Interviewer: One arginine stands out on the target, ringed by hydrogen bonds from the binder's first helix and the loop after it. The protein is a TACK group ribosomal-protein-alanine N-acetyltransferase, or possibly one domain of it.

Target: MTLWGSLINIREAKEDDLTDIFRIEVECFGKHAYPLRLLRMLLILHGDLFLVAEEEGRLIGYVVAAEVKGRGHILSIAVDPPNQRRGVGSRLFEEVMRRLRDRGFRRFKLEVRVDNYAARRFYEKHGFKAVGFIKSYYDDGASALVYEKIEQ

Starting minibinder, 68 residues: VVLEEKEKRVFKRLKTFVKRFLDSDDDDDDRESQMKFLKKVQKIFNRNGIDMTYSEILKLMARFFERE

How do they meet?

Designer: That arginine is the target's R37. The binder's second helix lies against the target's M41 and I44, while its third helix and tail run past Y34, L75 and Y137. Every structure and outcome here is a computer prediction, with no experimental measurement behind it. Each design makes swaps in the parent sequence, the best binder so far.

Interviewer: What does L22→D + K59→I do?

Designer: Predicted affinity falls sharply, and no reliable pose emerges. The binder's L22 lay against the target's L38, a poor neighbour for a charge. Its K59 stretched along the target's V68, H73 and L75 to bond with E111 and Y137, which isoleucine cannot do. Either swap could be responsible.

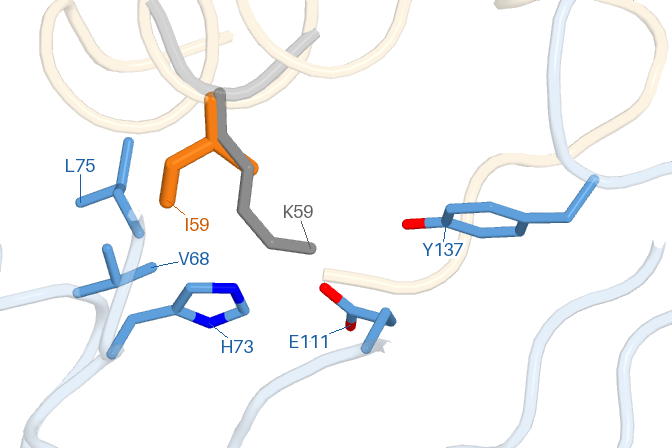
K59→I beside the target's V68, H73, L75, E111 and Y137, with the old side chain gray, the new orange and the target blue. Throughout, dashed lines are the polar contacts of just the one model drawn; some don't hold up in repeat predictions, and the text doesn't count them.

Interviewer: And M35→L + K59→M?

Designer: The modelled interface holds level, so the parent sequence stays. Methionine keeps the lysine's packing on the target's V68, H73 and L75 without its salt bridge or hydrogen bond, suggesting that a long, flexible chain matters more than charge. In the second helix, leucine only grazes the target's I44, where M35 rested.

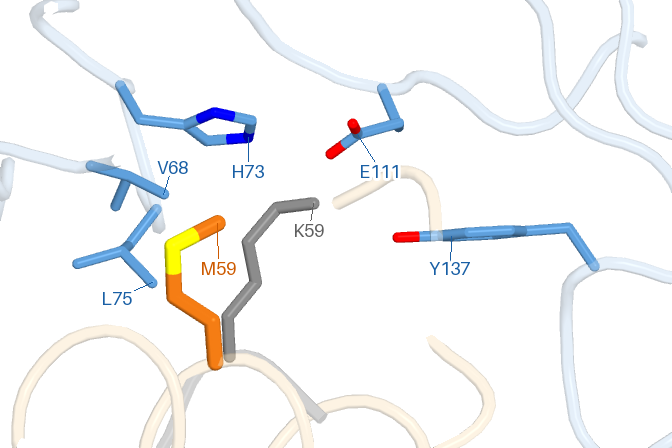
K59→M with the target's V68, H73, L75, E111 and Y137.

Interviewer: How about R63→Y + E68→L?

Designer: Neither a predicted gain nor a loss, and neither swap is kept. Tyrosine still leans on the target's Y137, though the arginine's hydrogen bond to that backbone goes. At the binder's tip, leucine gives up a backbone bond to the target's Y138 and merely brushes the stretch around R113.

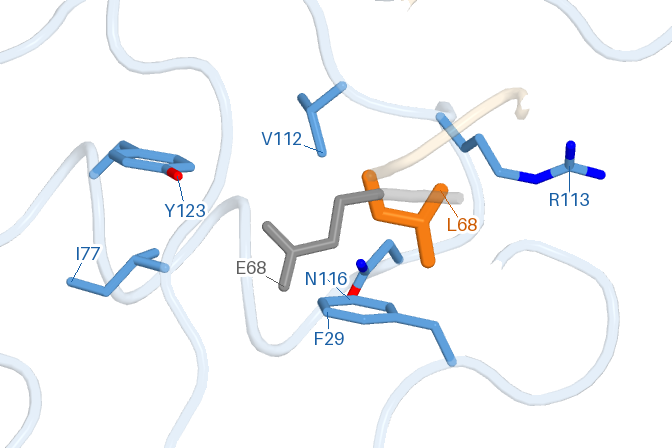
E68→L near the target's V112, R113 and N116.

Interviewer: What happens with D28→E + R67→E?

Designer: The modelled interface deteriorates, and the pose becomes uncertain. The binder's R67 paired with the target's E25, hydrogen-bonded to S76 and lay against F29 and Y34. Glutamate would face E25 with like charge, a likelier cause than lengthening loop residue D28, which held R37 through a backbone bond.

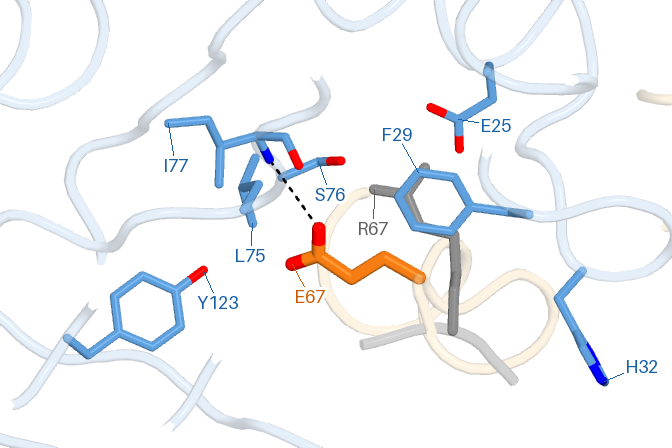
R67→E with the target's E25, F29 and S76.

Interviewer: S24→A + Q34→N?

Designer: Predicted affinity is essentially unchanged, and the parent sequence stands. Alanine loses the loop serine's hydrogen bond to the target's R37, but asparagine makes one from the second helix and keeps the glutamine's contact with M41. One may offset the other.

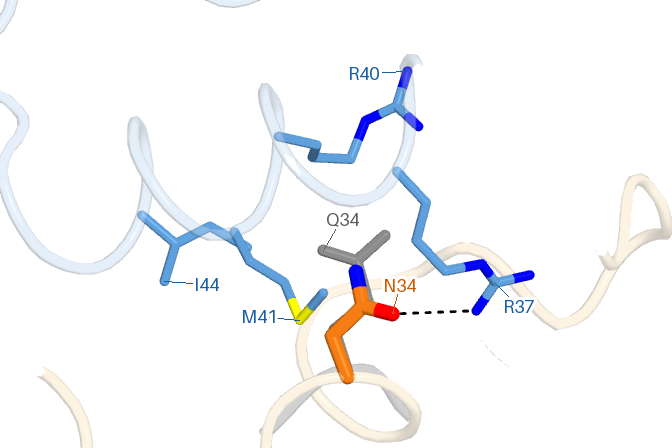
Q34→N among the target's R37, R40, M41 and I44.

Interviewer: What about L22→F + R67→W?

Designer: A large predicted loss, with no dependable pose. Phenylalanine adds bulk beside the target's L38, while tryptophan puts a broad, neutral ring where arginine paired with E25. I suspect the tryptophan, but the pair does not separate them.

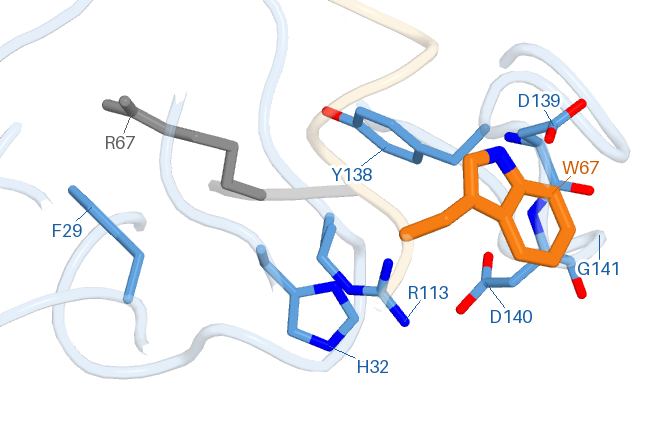
R67→W laid onto the parent's pose, near the target's F29, H32 and R113.

Interviewer: And L38→P + E66→S?

Designer: The modelled interface deteriorates badly, leaving no trustworthy placement. The binder's own L38 rested on the target's M41, and proline there probably disrupts the second helix. In the tail, serine may be too short to reproduce E66's hydrogen bond to the target's H32.

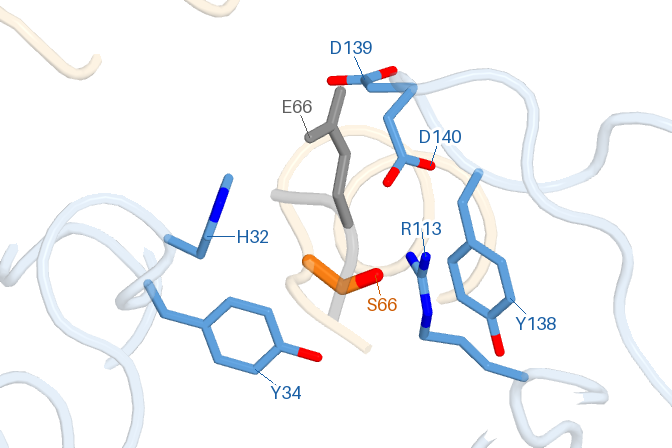
E66→S with the target's H32, R113, D139 and D140.

Interviewer: What comes of L58→A + E68→Q?

Designer: Predicted affinity rises, and this becomes the parent sequence. The third helix's L58 pressed on the target's M41, L42 and L45, which alanine only skims. Glutamine removes a charge at the tip, whose backbone bond moves from the target's Y138 to N116. Meanwhile the binder's L22, D29 and Q34 gain contacts with R37. A smaller side chain may let the helices settle differently, but neither swap earns the credit alone.

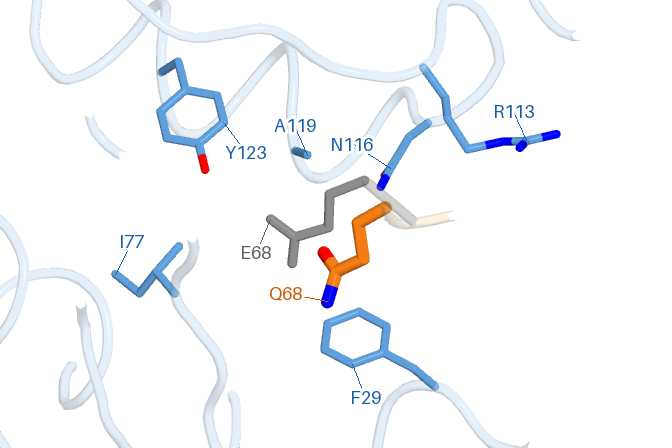
E68→Q near the target's R113, N116 and Y123.

Interviewer: How does D25→G + Y54→H fare?

Designer: It brings a predicted loss. The binder's Y54, in the third helix, covered the target's L45, and the smaller, more polar histidine hardly reaches it. Neither D25 nor its replacement makes lasting contact in this pose, although glycine could loosen the loop.

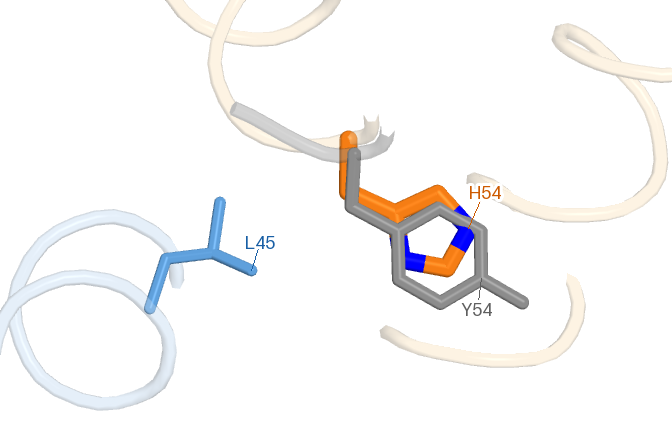
Y54→H beside the target's L45.

Interviewer: And A62→K + F65→Y?

Designer: The modelled interface improves, so both swaps carry forward. The binder's A62 touched only the target's Y34; lysine keeps that contact, extends to L75 and hydrogen-bonds to its backbone. Tyrosine sits on the target's Y34, P35 and L38, as phenylalanine did. The binder's R63 also gains a backbone bond with D139. Lysine's reach is an appealing explanation, though it is never tried alone.

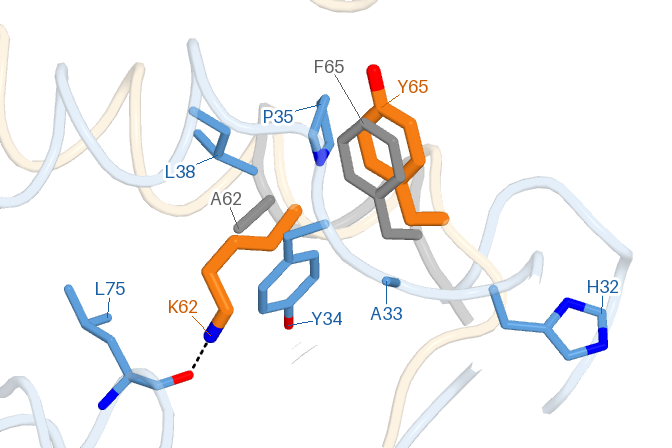
A62→K + F65→Y against the target's Y34, P35, L38 and L75.

Interviewer: What does E66→G + R67→H give?

Designer: Predicted affinity falls. Glycine retains the backbone bond to the target's R113 but loses the glutamate's contacts with H32 and D140. Histidine still hydrogen-bonds to E25 and S76, yet lacks the arginine's salt bridge and its bond to Y62. Both changes plausibly loosen the tail.

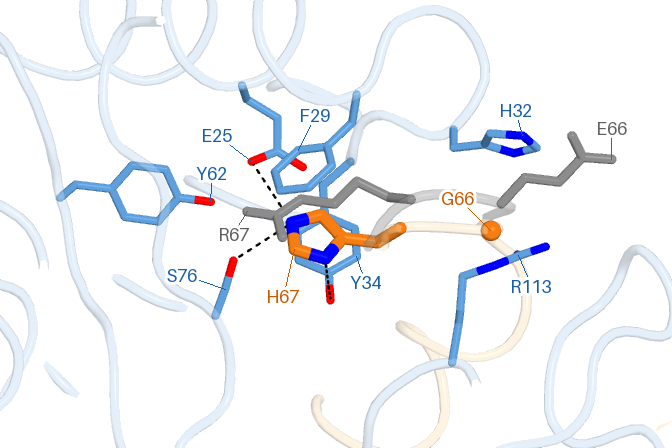
E66→G + R67→H with the target's E25, H32, Y62, S76 and R113.

Interviewer: What about M61→F + R67→H?

Designer: Here the predicted loss is severe, and the pose is unresolved. The binder's M61 lay against the target's M41 from the third helix. Since histidine at 67 allowed a pose in the previous design, a rigid ring crowding M41 may be adding to the cost of the missing salt bridge.

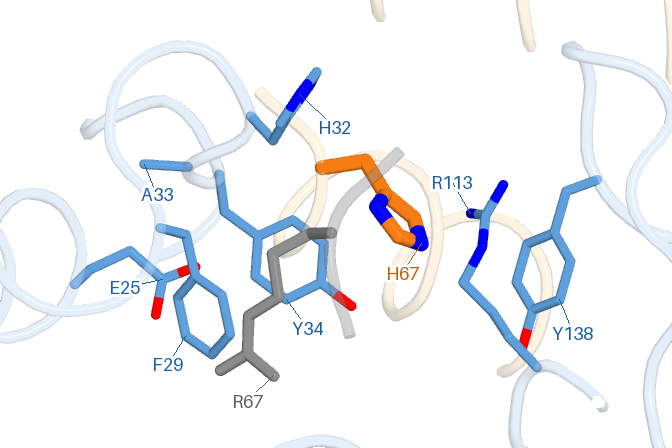
R67→H laid onto the parent's pose, near the target's E25, F29 and Y34.

Interviewer: F37→I + K59→V?

Designer: The modelled interface deteriorates. The binder's position 37, in the second helix, only grazes the target's M41 either way. Valine at 59 keeps L75 but loses V68, H73, E111 and Y137. Methionine was tolerated there, so lost reach seems a better explanation than lost charge.

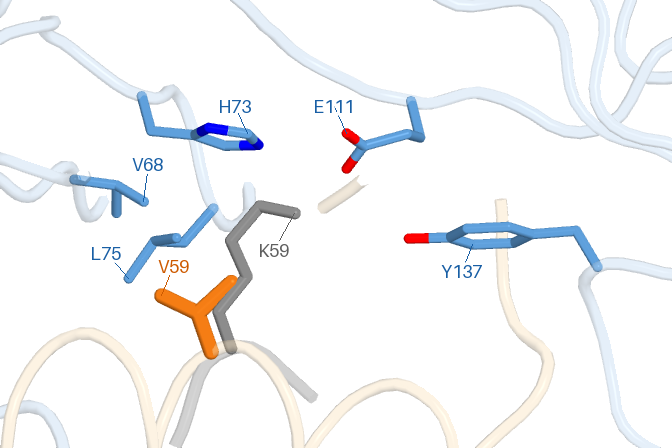
K59→V with the target's V68, H73, L75, E111 and Y137.

Interviewer: How about S33→Y + R63→W?

Designer: Predicted affinity falls steeply, with no credible pose. The binder's S33 was just in reach of the target's R37, while R63 lay on Y137 and bonded to the backbone there and at D139. Tyrosine was tolerated at 63 earlier, so perhaps tryptophan is too large, or the new ring at 33 crowds R37.

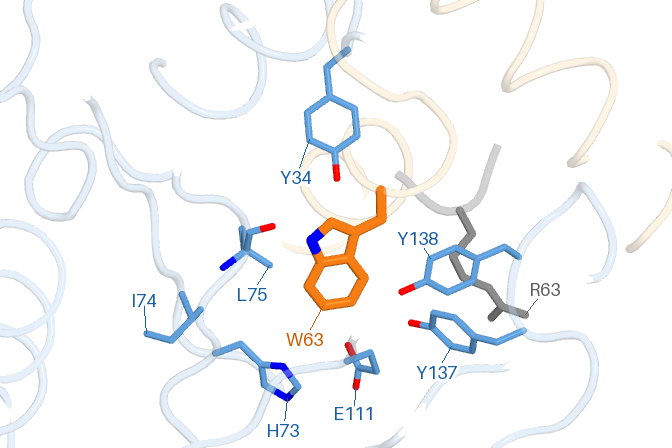
R63→W laid onto the parent's pose, near the target's Y34, L75 and Y137.

Interviewer: And F11→M + R67→L?

Designer: A heavy predicted loss, without a settled pose. The first helix's F11 had no lasting target contact, though it may support the binder's fold. Leucine at 67 can form none of the arginine's side-chain bonds to the target's E25, Y62 and S76, making it the stronger suspect.

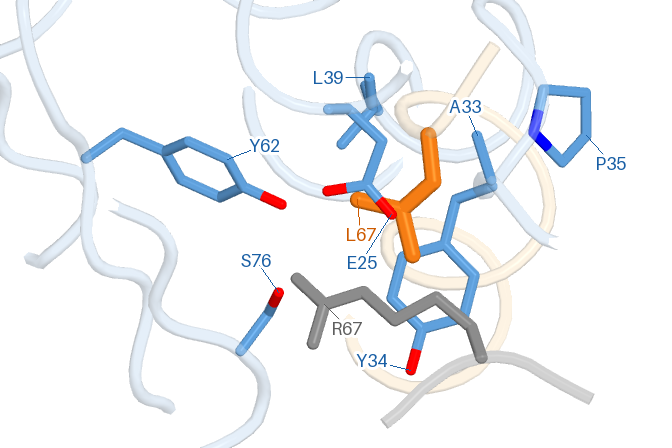
R67→L laid onto the parent's pose, near the target's E25, Y62 and S76.

Interviewer: What happens with S55→A + E66→G?

Designer: Predicted affinity falls. In the third helix, alanine loses the serine's hydrogen bond to the backbone of the target's E67. Glycine again keeps only the backbone bond to R113. Both designs containing it do worse, hinting that the glutamate's hold on H32 outweighs any repulsion from nearby D140.

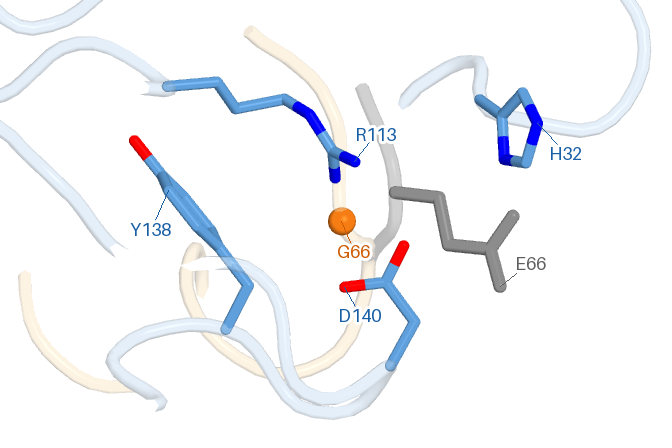
E66→G with the target's H32, R113, Y138 and D140.

Interviewer: And L22→F + Q68→A?

Designer: The modelled interface deteriorates. Phenylalanine adds the target's P35 and M41 to the leucine's contacts with R37 and L38, while the binder's M61 loses M41. Alanine trades the glutamine's packing on R113 for a backbone bond to N116. These contacts do not clearly explain the result.

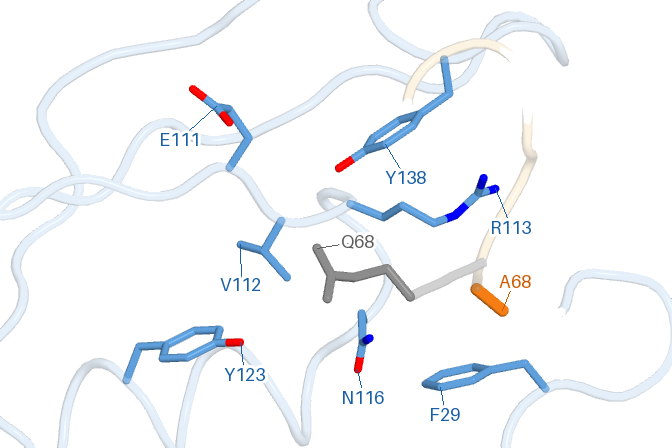
Q68→A near the target's R113, N116 and Y138.

Interviewer: Which design comes out best overall?

Designer: The one carrying L58→A + A62→K + F65→Y + E68→Q, with a large predicted gain over the start and a confidently modelled interface.

Final sequence: VVLEEKEKRVFKRLKTFVKRFLDSDDDDDDRESQMKFLKKVQKIFNRNGIDMTYSEIAKLMKRFYERQ

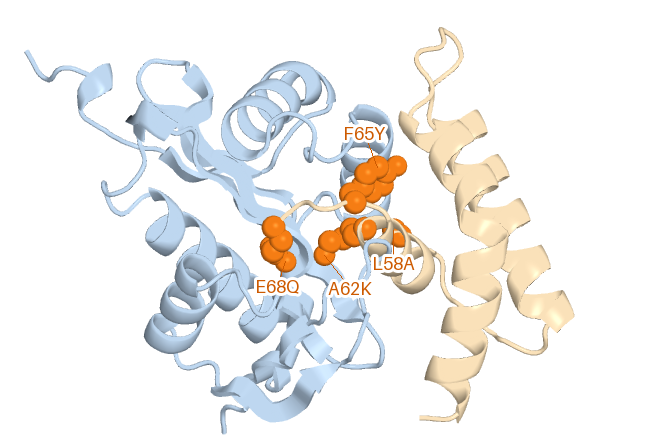
The final complex, with the target pale blue, the binder pale orange and the changed side chains as orange spheres.

Interviewer: So what does this target want from a binder?

Designer: The predictions favor a tail anchored by arginine at binder position 67, reaching the target's E25, Y62 and S76, and glutamate at 66 against H32. Every design replacing either does worse, though always with a second swap.

Along the third helix, they favor a long, unbranched side chain at 59 across the target's V68, H73 and L75, and tyrosine at 54 over L45. The improving pairs put alanine at 58 with glutamine at 68, and lysine at 62, reaching L75's backbone, with tyrosine at 65 on Y34 and P35. Elsewhere, binder leucines at 22 and 38 and methionine at 61 cover the target's hydrophobic helix face, while S24, D29 and Q34 offer polar partners to R37.

The predictions argue against short, branched residues at 59, glycine at 66 and proline in the second helix. They also discourage extra bulk at 22, 61 or, in tryptophan's case, 63: more packing does not reliably raise predicted affinity here.